# Reshaping a nanobody against Cronobacter outer membrane protein X

The starting design is a 124-residue nanobody that sits against outer membrane protein X from Cronobacter, touching it with all three binding loops, CDR1 to CDR3.

Target sequence: MKMNILKAFIGLSVLSSAYAFSANTISLNFAQGAIPGADHIRGGNIQLMHDIDSIGVAGAFTWIEKTKSDNYGKIKYASASLGPTFKLSDAITSYGQAGIACGSKFKGSQTEQTYGPSLSAGINVRANSYLSFNAGYEAGWIEHKQINILYTGFGFSF

Starting design: EVQLVESGGGLVQPGGSLRLSCAASGFKFSVYTMSWVRQAPGKGLEWIGRIRSDGETYYNPSLESLVTISRDNSKNTLYLQMNSLRAEDTATYYCARDLGGKGYYYGLHNLDVWGQGTTVTVSS

Folding the sequences together gives this model.
């Protein structure tokens, strides 16, 4: 099964749309979080925002891998989300996103995968015409536990 | 449809003053930075300045003493006041929606929507 051509086409289409509208921001964020009663977890987040007017759309992908402080194996988390953005001023854009989270636990050769909702919100603050700072919060629900994630980073507008 | 319509151009004597207007429609004007740009006959585009949503202005240093940019968010209107006009100020003046961030950056870099322009002629 070869998906490379489709992935390249989708990627090229996104880049083409970004240049055509010139109101796009890609954000690369460092993500960190905690599960109540468990270790701190770390990972990354990538977000694309597209301004249509004062209201736009954002999409994000978050990934988290466990730290070494737990004796019971590895925990992985990932999410994909979409939602609106709201331009509050010429420098500040807020966003809210909802999506699907997937959690994985590894014990020896066994793998458990569960799914749940995710919700996120944040702000993007522009420093100039192409650079911004991003900060956001995501909550994901896996196996009746809430995973809390803070992500911060930089956005680049084109 | 996003539109910017400039008005107020015309013939003015050297030393005179002129106020240009730019009516905005089809977008939430109050949250956008706006710019003025001009183009003299046979010349390239020259950025005049920008005004932020909160009214803070940034000007091309070579024009700063000659122009004042203002906005009325309740009327979705951008203004350019020009004083002590000279023959070299003869140009087509455009307003543009500016996607630039906060800061003191000169240029035409992120102007995504332009008006059709209004012509100012400074002549005796």
């Amino acid at each position: 099964m070869k998906m490379n051509i489709l992935k390249a086409f989708i990627g090229l289409s996104v880049l083409s749309s970004a240049y055509a509208f010139s109101a796009n921001t890609i954000s690369l964020n460092f993500a960190q979080g905690a599960i109540p009663g468990a270790d701190h977890i770390r990972g990354g987040n990538i977000q694309l925002m597209h301004d249509i007017d004062s209201i736009g759309v954002a999409g994000a992908f978050t990934w988290i891998e466990k730290t070494k402080s737990d004796n019971y194996g590895k925990i992985k988390y990932a999410s994909a989300s979409l939602g609106p953005t709201f331009k509050l001023s010429d420098a500040i854009t807020s966003y809210g996103q909802a999506g699907i989270a997937c959690g994985s636990k590894f014990k020896g050769s066994q793998t458990e995968q569960t799914y749940g909702p995710s919700l996120s919100a944040g702000i993007n603050v522009r420093a100039n015409s192409y650079l911004s700072f991003n900060a956001g919060y995501e909550a994901g629900w896996i196996e009746h536990k809430q995973i809390n994630i803070l992500y911060t980073g930089f956005g680049f507008s084109f | 449809e996003v539109q910017l319509v400039e008005s107020g151009g015309g013939l003015v004597q050297p030393g005179g003053s002129l106020r240009l207007s730019c009516a905005a429609s089809g977008f939430k004007f109050s949250v956008y930075t706006m710019s003025w740009v001009r183009q003299a006959p046979g010349k390239g585009l020259e950025w005049i300045g920008r005004i932020r949503s909160d009214g803070e202005t940034y000007y091309n240093p070579s024009l700063e003493s000659l122009v004042t940019i203002s906005r009325d968010n309740s009327k979705n209107t951008l203004y350019l006041q020009m004083n002590s006009l000279r023959a070299e100020d003869t140009a087509t003046y455009y307003c543009a929606r500016d996607l630039g961030g906060k800061g003191y950056y000169y240029g035409l870099h992120n102007l995504d929507v332009w008006g059709q322009g209004t012509t100012v002629t400074v002549s005796s």

Residues are numbered sequentially along each chain, not by an antibody scheme. The binder surrounds the target's loop residue D90 with a salt bridge from R52 and hydrogen bonds from T33, S53 and the backbone of V31. Binder Y32 and R97 engage target D53, while L99 and N110 in CDR3 hydrogen-bond to target R126 and S129, respectively. All structures and binding effects here are computed, and none is measured.

## V31F and T33A

Does V31F with T33A help, hurt or make no difference?

Prediction: It hurts, and the starting design stays. In CDR1, V31 rests against target K87, L88 and S89, and T33 hydrogen-bonds to target D90. Phenylalanine adds bulk and alanine removes a hydroxyl, but the candidate has no reliable pose to show which matters.

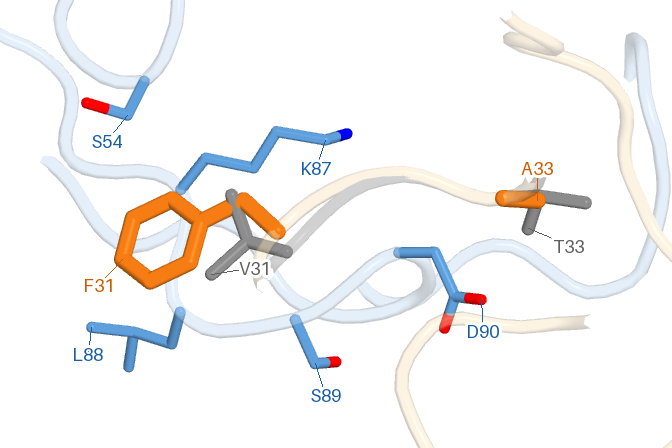
V31F and T33A overlaid on the earlier pose, with old side chains gray, new ones orange, and target S54, K87, L88, S89 and D90 blue. Here and below, any dashes link polar atoms that lie close in one sampled model; only those that persist from model to model count as bonds in the text.

## L99Y and N110G

What is the verdict on L99Y with N110G?

Prediction: Beneficial, and both CDR3 mutations carry forward. Y99 keeps the backbone hydrogen bond to target R126 and adds packing against target S22, A23 and R126. G110 gives up the bond to target S129. Binder K102 gains a backbone bond to target A127, while R97 loses its salt bridge to target D53. The ring's broader contact may outweigh these losses, though neither mutation is tried alone.

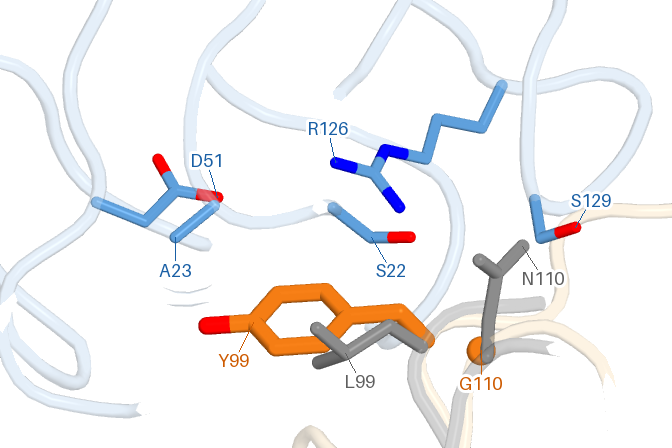
L99Y and N110G near target S22, A23, R126 and S129, with the old binder overlaid on the new pose.

## T33N and V113Y

Is the candidate with T33N and V113Y a stronger binder?

Prediction: No, it is far weaker than the best design so far. Binder T33 touches and hydrogen-bonds to target D90, whereas V113 in CDR3 has no steady contact. Asparagine may fit poorly beside D90, or tyrosine may disturb CDR3, but the pose is too uncertain to tell.

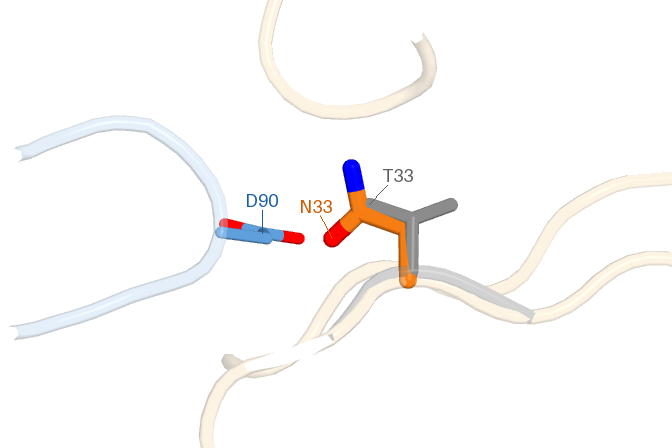
T33N overlaid on the earlier pose beside target D90.

## Y32R and K102L

What happens to binding with Y32R and K102L?

Prediction: It gets much weaker, and no dependable pose emerges. Binder Y32 hydrogen-bonds to target D53 and lies against target K87, so arginine would bring one positive charge near another. Binder K102 bonds to target A127 through its backbone, which leucine could in principle still do. Either mutation may contribute.

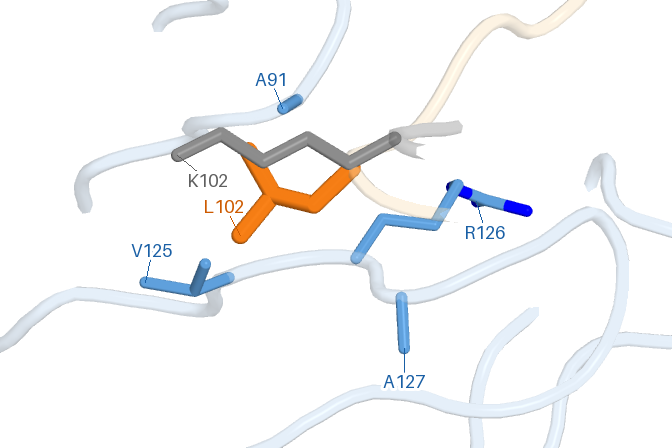
K102L with target A91, V125, R126 and A127.

## T33A and H109Y

How does T33A with H109Y rate: helpful, harmful or neutral?

Prediction: It helps greatly, and both mutations join the best design so far. A33 still touches target D90, and Y109 in CDR3 still lies against target Y130, although each position loses its hydrogen bond. The binder shifts, so that its Y32 and Y99 both hydrogen-bond to target D51 while backbone bonds to target R126 and A127 drop away. The gain may come from this new seating.

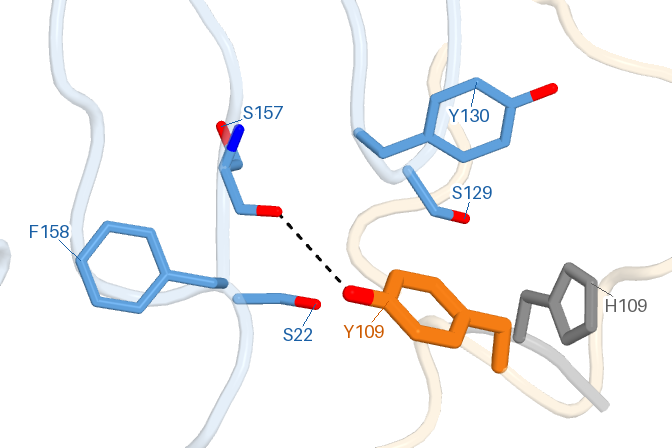
H109Y with target S22, S129, Y130, S157 and F158.

## G103Y and G107N

What is the verdict on G103Y with G107N?

Prediction: Beneficial, so both carry forward. Neither CDR3 glycine has a steady target contact. Y103 now rests on target A127 and pairs with its backbone, while N107 grazes target S129 and Y130. The pose shifts, bringing binder V2 and Y32 against target D53. Replacing flexible glycines may steady the loop as well as add contact.

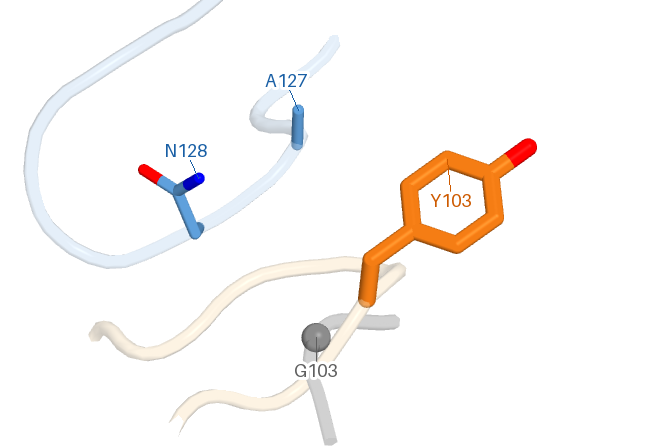
G103Y with target A127 and N128.

## G101L and N107W

Do G101L and N107W make a stronger binder?

Prediction: No, a much weaker one. In CDR3, G101 only brushes target D90, R126, A127 and N128, whereas leucine presses against all four and target A91. W107 loses the light touch on target S129 and Y130, and binder V2 leaves target D53. Filling the space at 101 may push the binder off a better fit.

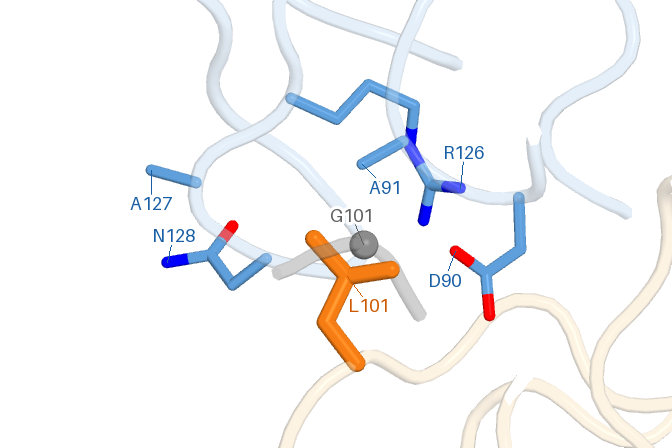
G101L with target D90, A91, R126, A127 and N128.

## G101Y and Y105H

What happens to binding if we go with G101Y and Y105H?

Prediction: It gets weaker. Y101 lies against target A91, R126, A127 and N128, but binder K102 and Y103 both lose their backbone bonds to A127. Binder position 105 has no steady contact before or after. As with leucine, bulk at 101 seems to add local contact at a cost elsewhere.

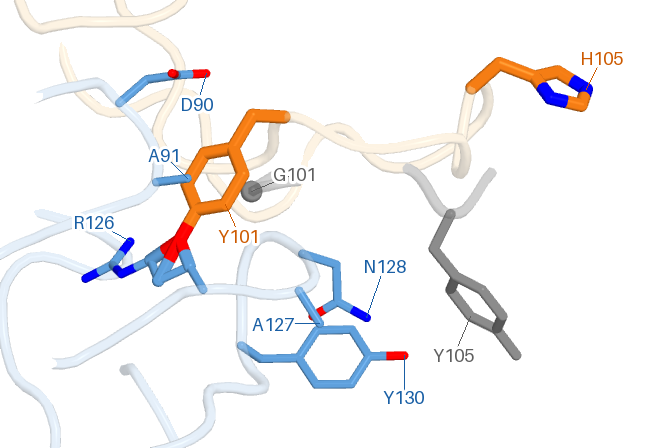
G101Y and Y105H with target D90, A91, R126, A127, N128 and Y130.

## Y109S and D112L

Does Y109S with D112L help, hurt or leave binding unchanged?

Prediction: It hurts badly. Binder Y109 lies against two aromatic target residues, F21 and Y130, and serine trades that for a hydrogen bond to Y130. L112 in CDR3 just reaches target F21, where aspartate has no steady contact. The pose shifts and binder Y32 loses its bond to target D51. Lost aromatic packing is a plausible cause.

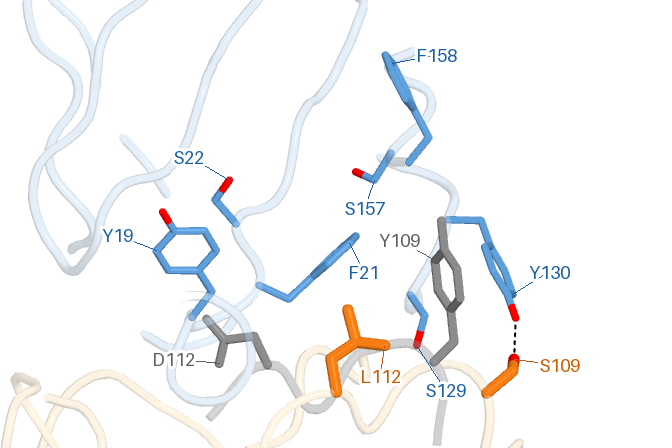
Y109S and D112L with target residues including Y19, F21, S129 and Y130.

## Y103D and Y109E

What is the verdict on Y103D with Y109E?

Prediction: Detrimental. D103 loses the packing and backbone bond with target A127 and only skims target N128. E109 leaves target F21 and Y130 for a faint contact with target S22. The binder shifts, and its K102 also loses the bond to A127. Carboxylates, which are costly to bury, probably substitute poorly for these rings.

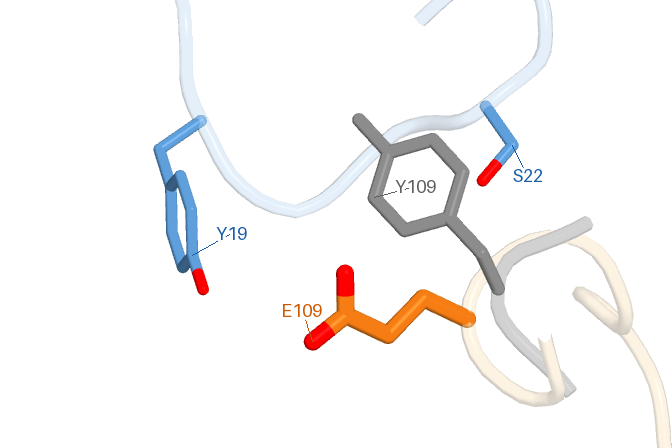
Y109E near target Y19 and S22, with the old binder overlaid on the new pose.

## Y99N and K102G

Is the candidate with Y99N and K102G a stronger binder?

Prediction: No, it is far weaker. N99 hydrogen-bonds to target S22 and R126, but lacks tyrosine's bond to target D51 and its packing against D51 and R126. G102 keeps only glancing contacts in place of backbone bonds to target R126 and A127. Asparagine may be too short to reach D51, and glycine may loosen the loop.

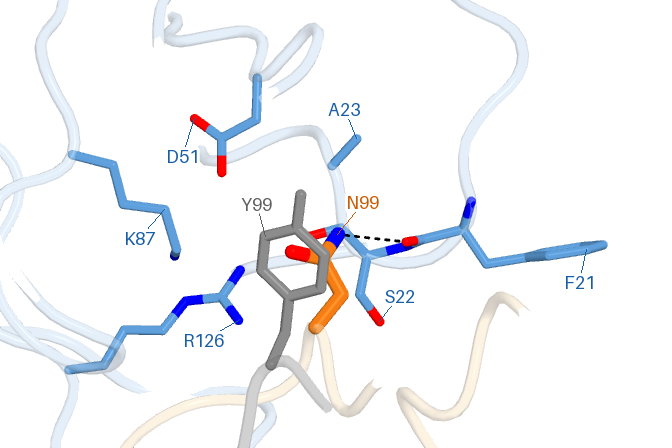
Y99N with target F21, S22, A23, D51, K87 and R126.

## V31F and G110Q

How does binding respond to V31F and G110Q?

Prediction: It weakens sharply, and the candidate cannot be placed with confidence. Binder V31 fits against target K87, L88 and S89, while G110 lightly touches target S129. Both mutations add bulk, so crowding is possible at either site.

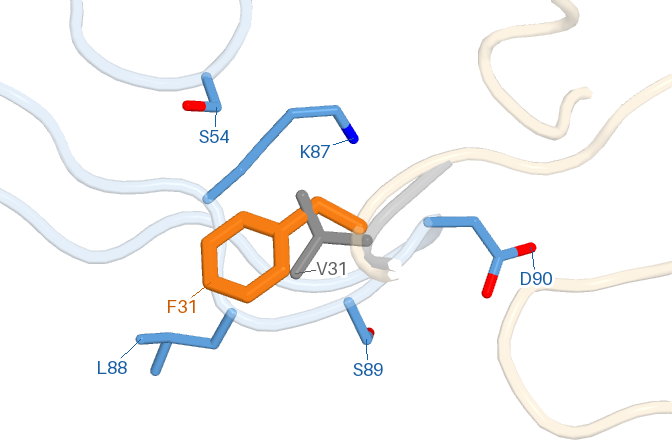
V31F overlaid on the earlier pose near target S54, K87, L88, S89 and D90.

## V31F and Y99L

How does V31F with Y99L rate: helpful, harmful or neutral?

Prediction: Very harmful, again with no trustworthy pose. Leucine at binder position 99 cannot supply tyrosine's hydrogen bond to target D51. V31F has now fared poorly with three different partners, which suggests that its ring is too large beside target K87, L88 and S89.

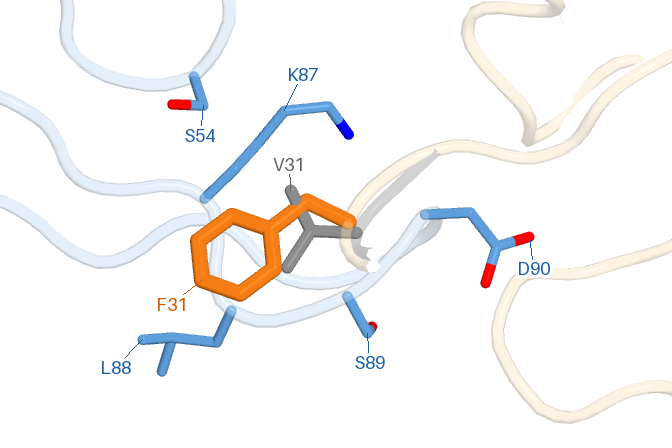
V31F superimposed on the earlier pose, with target S54 and K87 through D90.

## V31L and Y99N

What is the verdict on V31L with Y99N?

Prediction: Detrimental. L31 keeps the backbone bond to target D90 and contact with target K87 and L88, but exchanges target S89 for S54. N99 makes only a backbone bond to target R126. In the shifted pose, neither binder position 32 nor 99 bonds to target D51, which may explain the decline.

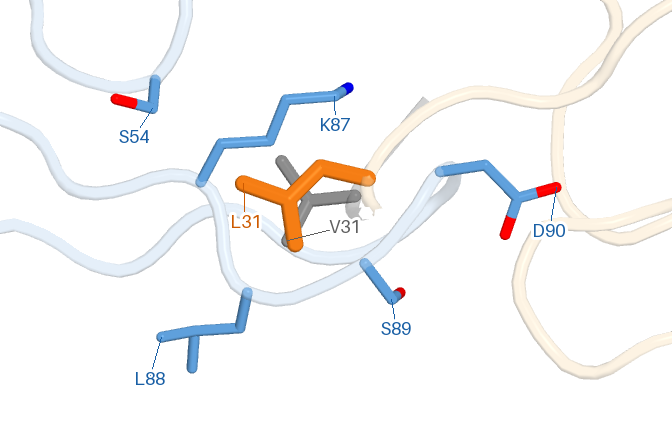
V31L with target S54, K87, L88, S89 and D90.

## Y32K and Y109F

Do Y32K and Y109F make a stronger binder?

Prediction: No, a far weaker one with no reliable pose. Binder Y32 hydrogen-bonds to target D51 and S54 and lies against target D53, S54 and K87. Lysine removes that ring and adds positive charge near K87. F109 retains a ring that could meet target F21 and Y130, so Y32K is the likelier cause, though it is not isolated.

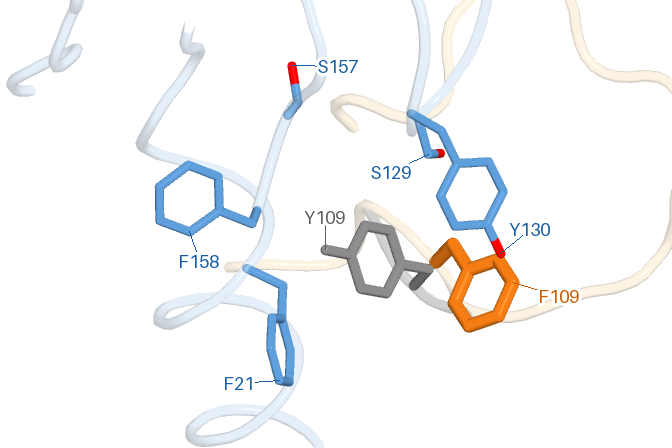
Y109F overlaid on the earlier pose near target F21, S129, Y130, S157 and F158.

## V31T and L108V

What happens to binding with V31T and L108V?

Prediction: It gets much weaker. T31 keeps the backbone bond to target D90 but loses the packing against target K87, L88 and S89. The pose shifts, and binder Y32 no longer rests on target D53 and S54. Threonine is close to valine in size, so polarity may be the trouble. CDR3 position 108 has no steady contact either way, but could affect loop shape.

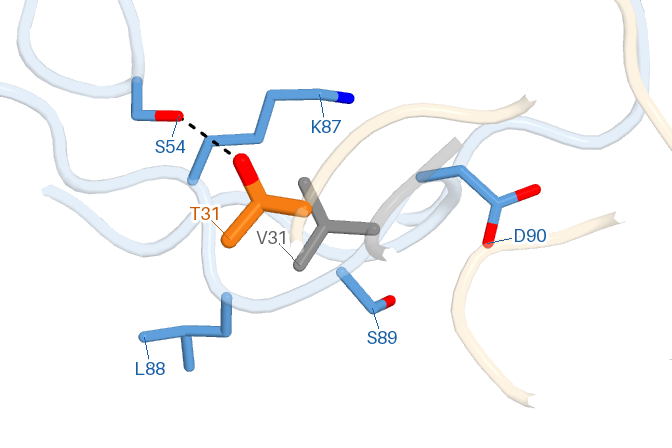
V31T with target S54, K87, L88, S89 and D90.

## The best design and what the target wants

The best design comes from the sixth candidate and carries T33A, L99Y, G103Y, G107N, H109Y and N110G. It is predicted to bind far better than the start, with a confidently modelled interface.

Best design: EVQLVESGGGLVQPGGSLRLSCAASGFKFSVYAMSWVRQAPGKGLEWIGRIRSDGETYYNPSLESLVTISRDNSKNTLYLQMNSLRAEDTATYYCARDYGGKYYYYNLYGLDVWGQGTTVTVSS

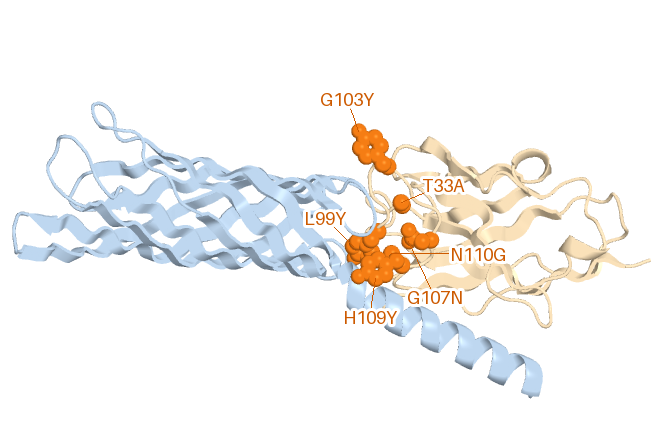
The whole final complex, with the target pale blue, the binder pale orange and side chains that differ from the start as orange spheres.

The predictions favor a binder that meets the target's three aspartates with basic and hydroxyl-bearing side chains. Binder R52 and S53 hold target D90, with a small alanine at 33 alongside. Binder R97 forms a salt bridge with target D53, and tyrosines at 32 and 99 hydrogen-bond to target D51.

Around these, they favor a compact, nonpolar valine at 31 against target K87 through S89, and a tyrosine at 109 against target F21 and Y130. Binder K102 and Y103 supply backbone pairing at target R126 and A127, and glycine at 101 appears to leave room for this fit.

Because the mutations come in pairs, the cautions are inferences. The predictions disfavor bulk or polarity at binder position 31, positive charge at 32, large side chains at 101, glycine at 102, and loss of the rings at 99, 103 and 109.